Nanobody design against a KipI-family sensor histidine kinase inhibitor from Micrococcales

Target sequence: MTVHVHRVGTDALLVEVDTVARAEALHAEVLRRVETGRLTAVDVVPAARTVLLDGLADRERHAREIPSWSVPDVGEASGPVVEIPVRYDGPDVGDVAAAWGVDVADVARLHQEPTYRVAFGGFAPGFGYLTGLPPDRSVPRRASPRTEVPAGSVALAGEFTGVYPRASPGGWQIVGTAVGVTLWDVARTPPALLVPGAQVRFREVR

Starting nanobody, numbered sequentially like the target: EVQLVESGGGVVQPGGSLRLSCVASRIIRNFPNLAWYRQTPGNQRDWLATIDILDFTDYADSVKGRFTVSRDNAKNTVYLQMNSLRPEDTALYYCRDFYGDYWGQGTLVTVSS

Predicted complex (target, then binder):
Amino acid sequence: MTVHVHRVGTDALLVEVDTVARAEALHAEVLRRVETGRLTAVDVVPAARTVLLDGLADRERHAREIPSWSVPDVGEASGPVVEIPVRYDGPDVGDVAAAWGVDVADVARLHQEPTYRVAFGGFAPGFGYLTGLPPDRSVPRRASPRTEVPAGSVALAGEFTGVYPRASPGGWQIVGTAVGVTLWDVARTPPALLVPGAQVRFREVR
Amino acid sequence: EVQLVESGGGVVQPGGSLRLSCVASRIIRNFPNLAWYRQTPGNQRDWLATIDILDFTDYADSVKGRFTVSRDNAKNTVYLQMNSLRPEDTALYYCRDFYGDYWGQGTLVTVSS
């Protein structure tokens, strides 16, 4: 595994890998080492191609050893399953159909077929970057991004799909609107509905 | 609490270039999205550019091709490279972190002949 380890501040490491899949695998391995007492950190935060180890005990030893770790690939998804009802009324459904080479009527069905996984959170509280689209269903960002994407928008960019938890500027292709879902709720534990490792399925509603 | 500090503003002639920096006061884990905005007197803040956690970038049509956003996660810094500056680019420039909904205090850019 190609790994670059960057020291951050006094007690953190930012571990960089070359793919999203390797970052997911590395994150899982770090969590196993935390669980077994082989690694102690205040927080472990995955991102696209990085894992941040914050408040890390024995930082210099880990910096030397992490490049030599044997990190197995992520196996079958084992997190909770979240269903998100979606009205496929998005303004970009036509552009997504064109990019996929399918009829507009097929976009909702094809978007619903995968069981997605939350690879990492980010952007805003409650936003999860979902993986699971087939490689040939990647779509480009919009050439002309919107200055405001509505909260609840279900969208696609590159290999990812996701749901906007709040209004924001963005260039993702909007295919629908999530219905009856609260992505971030301070009364929950944890507040985010979409946590890394969770499985997600979309279900069309009227 | 996170504080964002913009720097790199100044006075430049039309057609010139400036590079703005946005530095967080502490490590913001995996800066998920940082955005640049600008504001002229009497107007709302206008969105200019965003860089996401995947290092993909989006640009408002008014700056596309002239401005480039980039990030250095190890330095906790986001940059805005501004080229081919015009008098209408004169504004107070802000960075914003959507995750924590933090804003910087702004850095002034003046483009004048």

All structures, and all judgments of whether a mutation helped, hurt or left binding unchanged, were computed rather than measured.

1. D52E+D58R, both in CDR2, ranked far worse than the starting design. Both aspartates had formed salt bridges with target R141, and D58 had also hydrogen-bonded to the backbone of target G171. The variant could not be placed reliably, but putting a positive charge beside R141 plausibly turned attraction into repulsion.

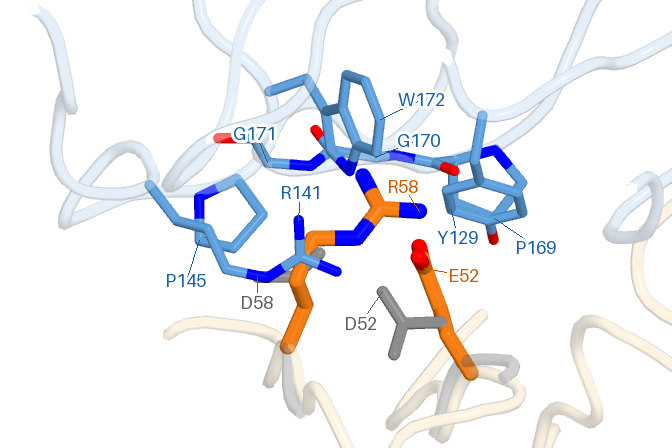
D52E+D58R laid onto the earlier pose, with old side chains gray, new ones orange, and target residues including R141, P145 and G171 blue. Each close-up shows one of several predicted models, with close polar atoms joined by dashes; only those that persist from model to model count as bonds in the text.

2. R29M+I53Y+Y59L was predicted to weaken binding greatly. R29 in CDR1 had rested on target V45, while in CDR2, I53 had sat against target A47, F120 and Y129, and Y59 had grazed target P145. No dependable complex emerged; tyrosine may have been too bulky for the hydrophobic site of I53.

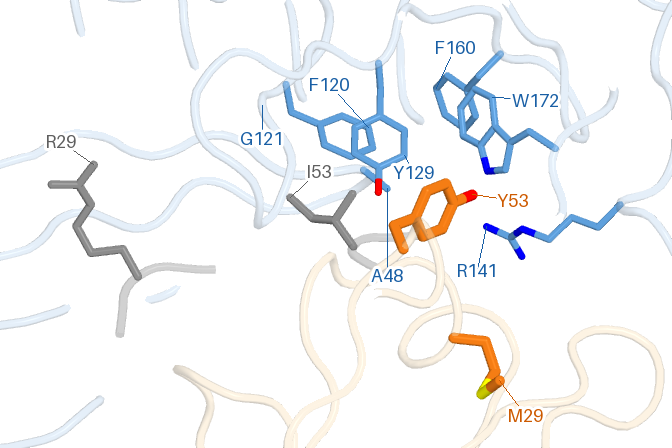
R29M+I53Y, with target A48, F120, Y129 and F160.

3. With D52E+F98L+Y99L, predicted affinity decreased. E52 kept the salt bridge to target R141 and added a hydrogen bond to target Y129. In CDR3, the leucines retained target F123, but position 98 lost target P169 and R166, and position 99 lost target P125. Binder L54 also left target F120 and Y129. Poorer hydrophobic coverage may have outweighed the new bond.

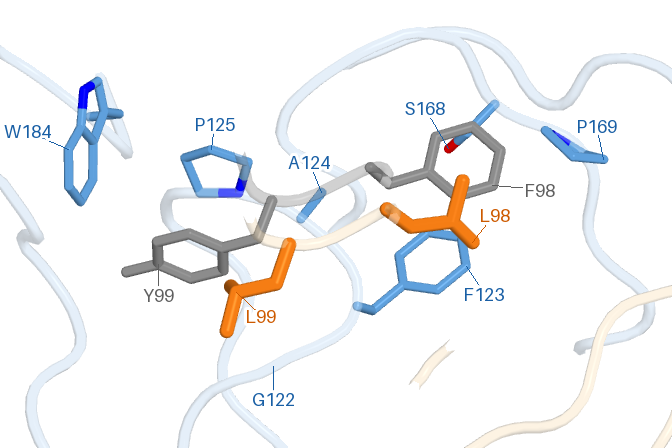
F98L+Y99L, with target F123, P125 and P169.

4. N30I+P32R+N33Q, all in CDR1, ranked better and became the incumbent. I30 gave up hydrogen bonds to target T50 and the V45 backbone, R32 newly reached target G122, and Q33 stayed on target F123. Elsewhere, binder R29 paired with target D54 and binder N73 met target L14, while binder I27 left target V8. The loop seemed to have resettled, with no single mutation identifiable as the cause.

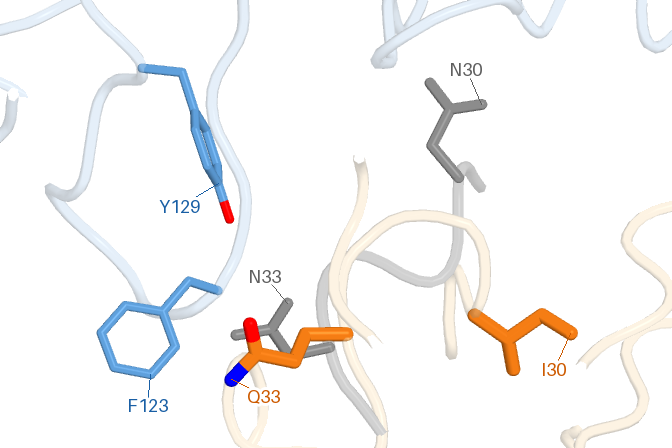
N30I+N33Q, with the old binder laid onto the new pose beside target F123 and Y129.

5. R26Y+T57I+Y59Q was computed to be favorable and was carried forward. In CDR1, position 26 lost its salt bridge to target D11. In CDR2, position 57 still made no lasting contact and position 59 still only brushed target P145. The contacts just gained by binder R29 and N73 disappeared, so the interface did not explain the improvement.

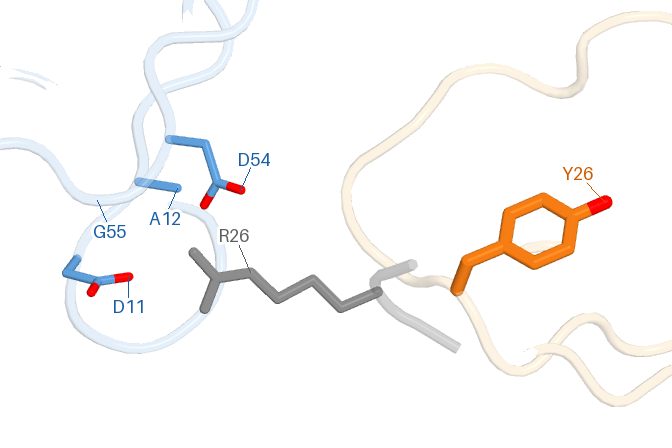
R26Y, with target D11, A12, D54 and G55.

6. Predicted affinity decreased sharply for Q33K+L54M+F98Y.

Q33 had touched target F123, L54 had lain against target A48, F120 and F160, and F98 had covered target F123, S168 and P169. The variant's placement was uncertain. A new charge and a hydroxyl near F123 may have suited that nonpolar surface poorly.

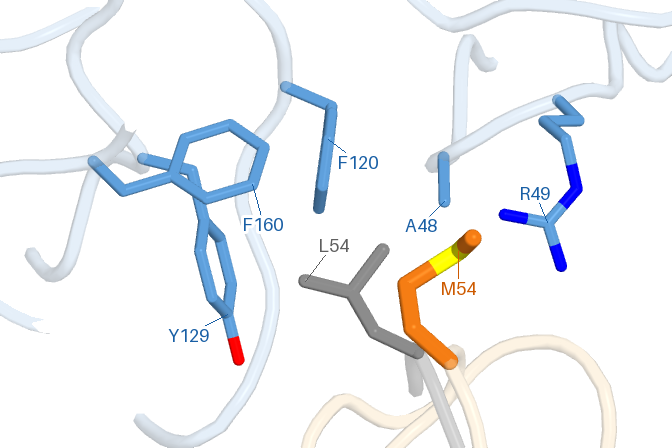
L54M laid onto the earlier pose, with target A48, F120 and F160.

7. R32H+F56G+D58G was predicted to be strongly deleterious. R32 had no persistent contact in the incumbent, but F56 and D58 had both lain against target R141. Although no reliable pose was found, glycines would remove both the aromatic cover and one countercharge for that arginine, and could also loosen CDR2.

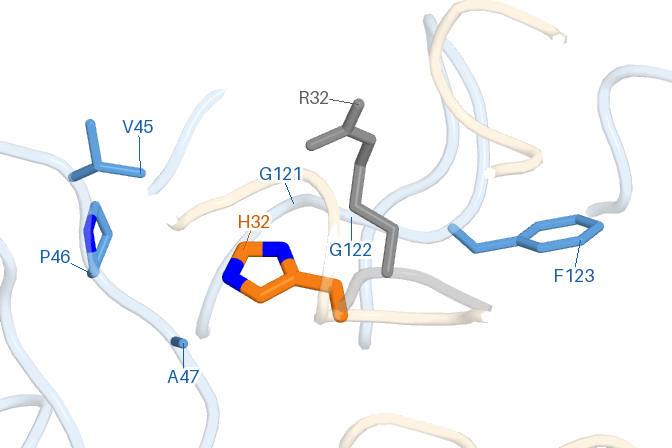
R32H, with target V45, A47, G122 and F123.

8. F98T+Y99Q ranked far worse. CDR3 kept its backbone hydrogen bonds to target R166 and F123, and T98 added a bond to the F123 backbone. However, of the surface that the two rings had covered, only packing against target G122 remained. Hydrogen bonds apparently could not replace that broad contact.

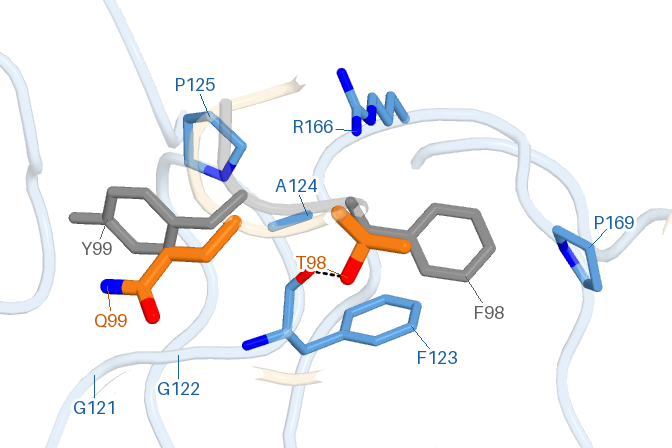
F98T+Y99Q, with target G122, F123, P125, R166 and P169.

9. I30L+F56Y+Y99R was computed to be highly unfavorable. I30 had contacted target L14, F56 target R141, and Y99 the target loop from G122 to P125. The new contacts could not be established. The first two mutations were conservative, making a charged, flexible arginine on that nonpolar loop the likeliest, though unproven, cause.

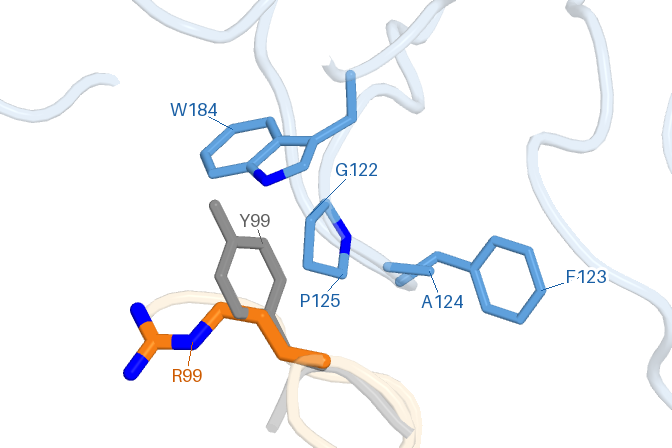
Y99R laid onto the earlier pose, with target G122 to P125 and W184.

10. For D52F+Y99I, predicted affinity decreased steeply, and no trustworthy complex was obtained. Phenylalanine could not supply the salt bridge from D52 to target R141, and branched isoleucine lacked the flat face that Y99 had presented to target G122 through P125. Either loss could have contributed.

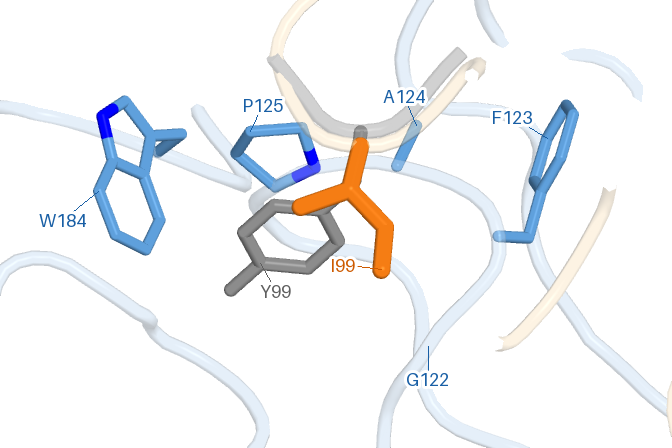
Y99I laid onto the earlier pose, with target G122 to P125 and W184.

11. D52E+L54Y+D58H, all in CDR2, was predicted to weaken binding severely. The binding geometry was unresolved. Histidine removed one negative charge facing target R141, glutamate lengthened the side chain carrying the other, and tyrosine may have crowded the space that L54 had occupied among target A48, F120 and F160.

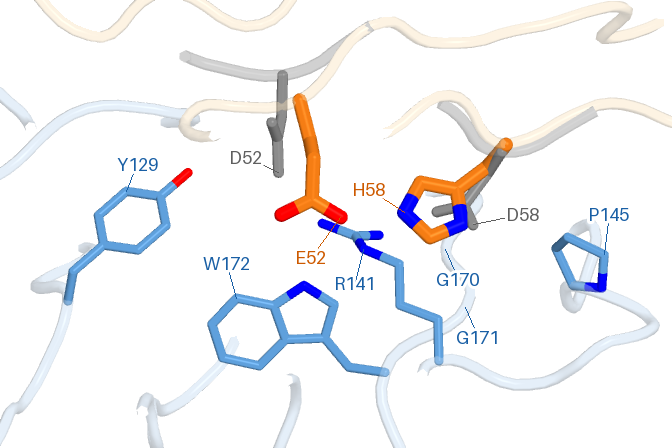
D52E+D58H laid onto the earlier pose, with target R141, P145 and G171.

12. D52E+F98V ranked far worse than the incumbent. E52 still paired with target R141 and gained a hydrogen bond to target W172. V98 kept its backbone bond to target R166 but no longer reached target F123, S168 or P169. That pointed to valine being too short, although a cost from E52 could not be excluded.

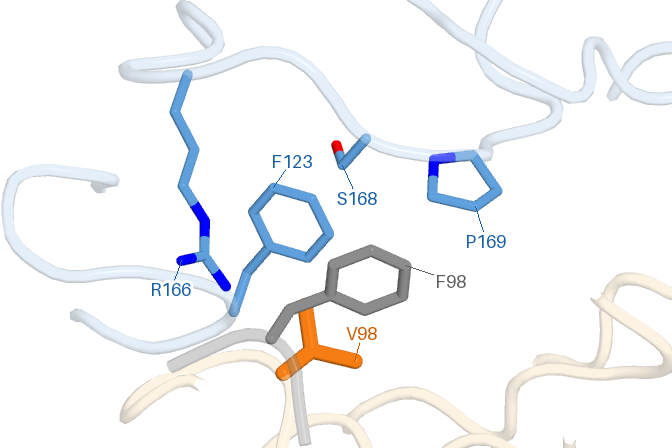
F98V, with target F123, R166, S168 and P169.

13. R29Y+I53L+F98M was predicted to be deleterious. Position 29 had no stable contact before or after, and L53 kept target F120 and Y129 while adding G122. M98 held target R166 and P169 but lost F123 and S168, suggesting that a slender methionine only partly replaced the ring.

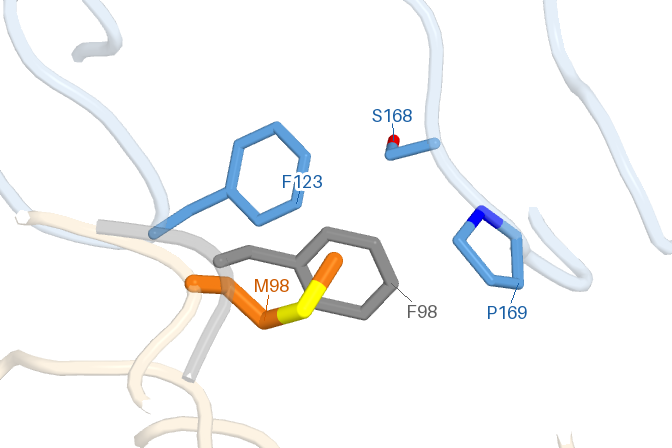
F98M, with target F123, S168 and P169.

14. I28V+I30Y+Y99D was computed to be unfavorable. Position 28 remained without a lasting contact, Y30 lost the contact that I30 had made with target L14, and D99 merely skimmed target F123 and P125. A short, charged side chain was probably a poor match for the nonpolar loop that Y99 had covered.

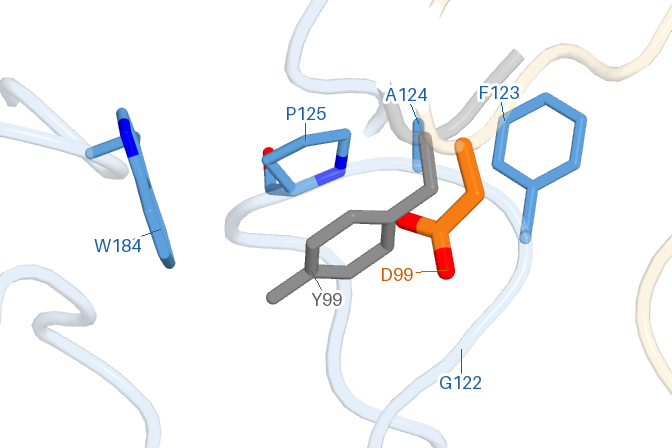
Y99D, with target G122 to P125 and W184.

15. I53W+D58S+Y99S produced a large decrease in predicted affinity, and the variant had no convincing placement. Tryptophan may have overfilled the site at target F120 and Y129, while the serines removed a charge partner for target R141 and the ring on target G122 through P125. These effects could not be separated.

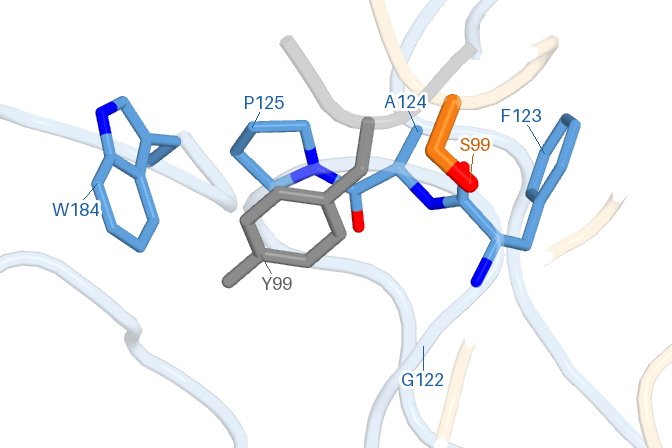
Y99S laid onto the earlier pose, with target G122 to P125 and W184.

16. Y26R+I28V ranked far better and became the incumbent. Neither position had been engaged, but the restored R26 now lay against target V42 and formed a salt bridge with target D54, rather than its earlier partner D11. V28 met target D43 and D54. Binder I27 gained target L52 and D54, and binder F31 gained target L14. This closer seating of CDR1 seemed to outweigh binder L54 leaving target A48 and Y99 losing its backbone bond to target F123. R26 had been dispensable in step 5 and V28 unengaged in step 14, so the benefit may have depended on their combination.

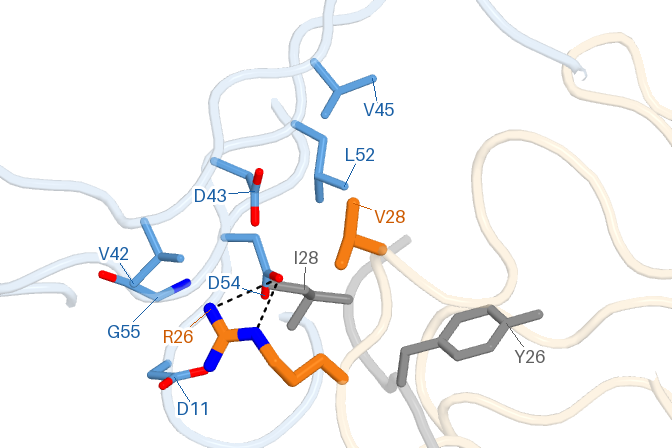
Y26R+I28V, with target D11, V42, D43, L52 and D54.

17. L54I+D58N+F98I was predicted to weaken binding markedly. I54 exchanged target Y129 for A48. N58 kept target P145 but lost the R141 salt bridge and the G171 hydrogen bond, and I98 lost target S168 and P169. The salt bridge from binder D101 to target R166 also vanished. Lost charge pairing and reduced CDR3 packing were both plausible causes.

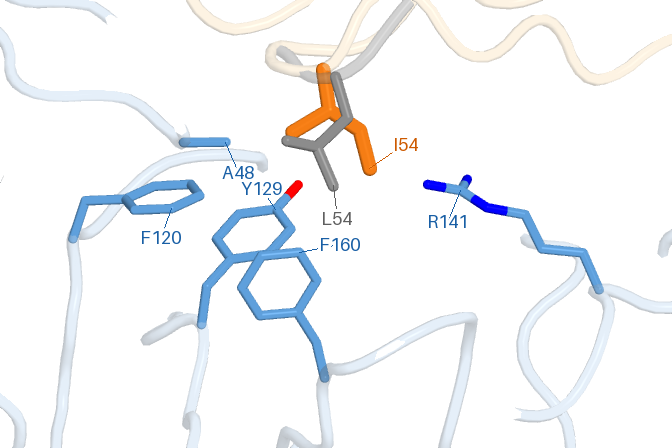
L54I, with target A48, F120, Y129 and F160.

18. Q33G+L54A+F98L was predicted to be roughly neutral, and the incumbent was retained. G33 lost target F123, A54 lost target F160, and L98 shifted from target S168 and P169 to F123. The salt bridges of binder D52 and D101 disappeared. New interactions may have compensated: binder R32 made a backbone hydrogen bond with target F123, D52 hydrogen-bonded to target Y129, and binder F56 reached target A157.

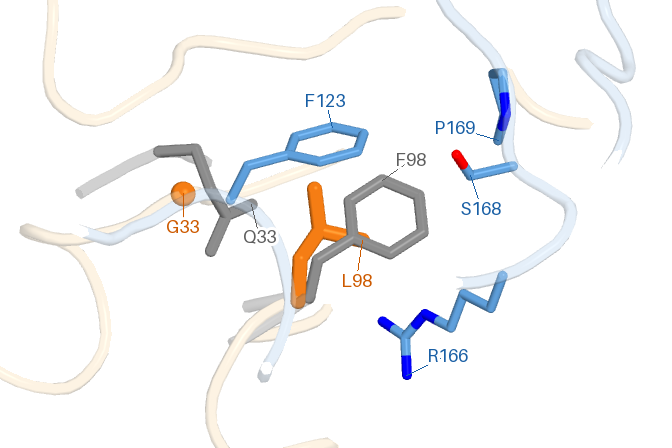
Q33G+F98L, with target F123, R166, S168 and P169.

The best design overall came from step 16. It carried I28V+N30I+P32R+N33Q+T57I+Y59Q, with position 26 back at its original arginine. It ranked far better than the start, and its interface was modelled with confidence.

Final sequence: EVQLVESGGGVVQPGGSLRLSCVASRIVRIFRQLAWYRQTPGNQRDWLATIDILDFIDQADSVKGRFTVSRDNAKNTVYLQMNSLRPEDTALYYCRDFYGDYWGQGTLVTVSS

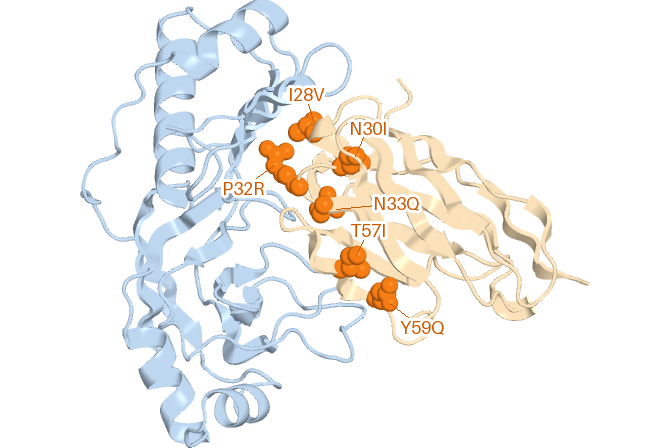
The final complex, with the target pale blue, the binder pale orange and side chains that differ from the start as orange spheres.

The predictions favored an acidic CDR2 around target R141, with aspartates at binder positions 52 and 58 and F56 alongside. Every variant that replaced D58 ranked far worse, although each carried other mutations. Replacing D52 never accompanied a gain, yet its salt bridge was lost without net cost in step 18. Target F120, Y129 and F160 were best matched by modest aliphatic side chains, binder I53 and L54, with alanine tolerated at 54 in one combination. Binder framework residues W47, D61 and K64 contacted the target loop from A143 to T147 but were never varied.

In CDR3, the predictions favored Y99 across the nonpolar target loop from G122 to P125, and a large hydrophobic residue at 98, preferably phenylalanine, near target P169. Binder D101 supplied a countercharge for target R166. Every improving step included CDR1 mutations, and the best arrangement paired binder R26 with target D54, set binder I27, V28 and F31 against the target's strands, and placed binder R32 and Q33 by target G122 and F123. The predictions disfavored combinations that removed the CDR2 acids, put aromatic bulk at 53 or 54, placed beta-branched residues at 98, or took the ring from 99.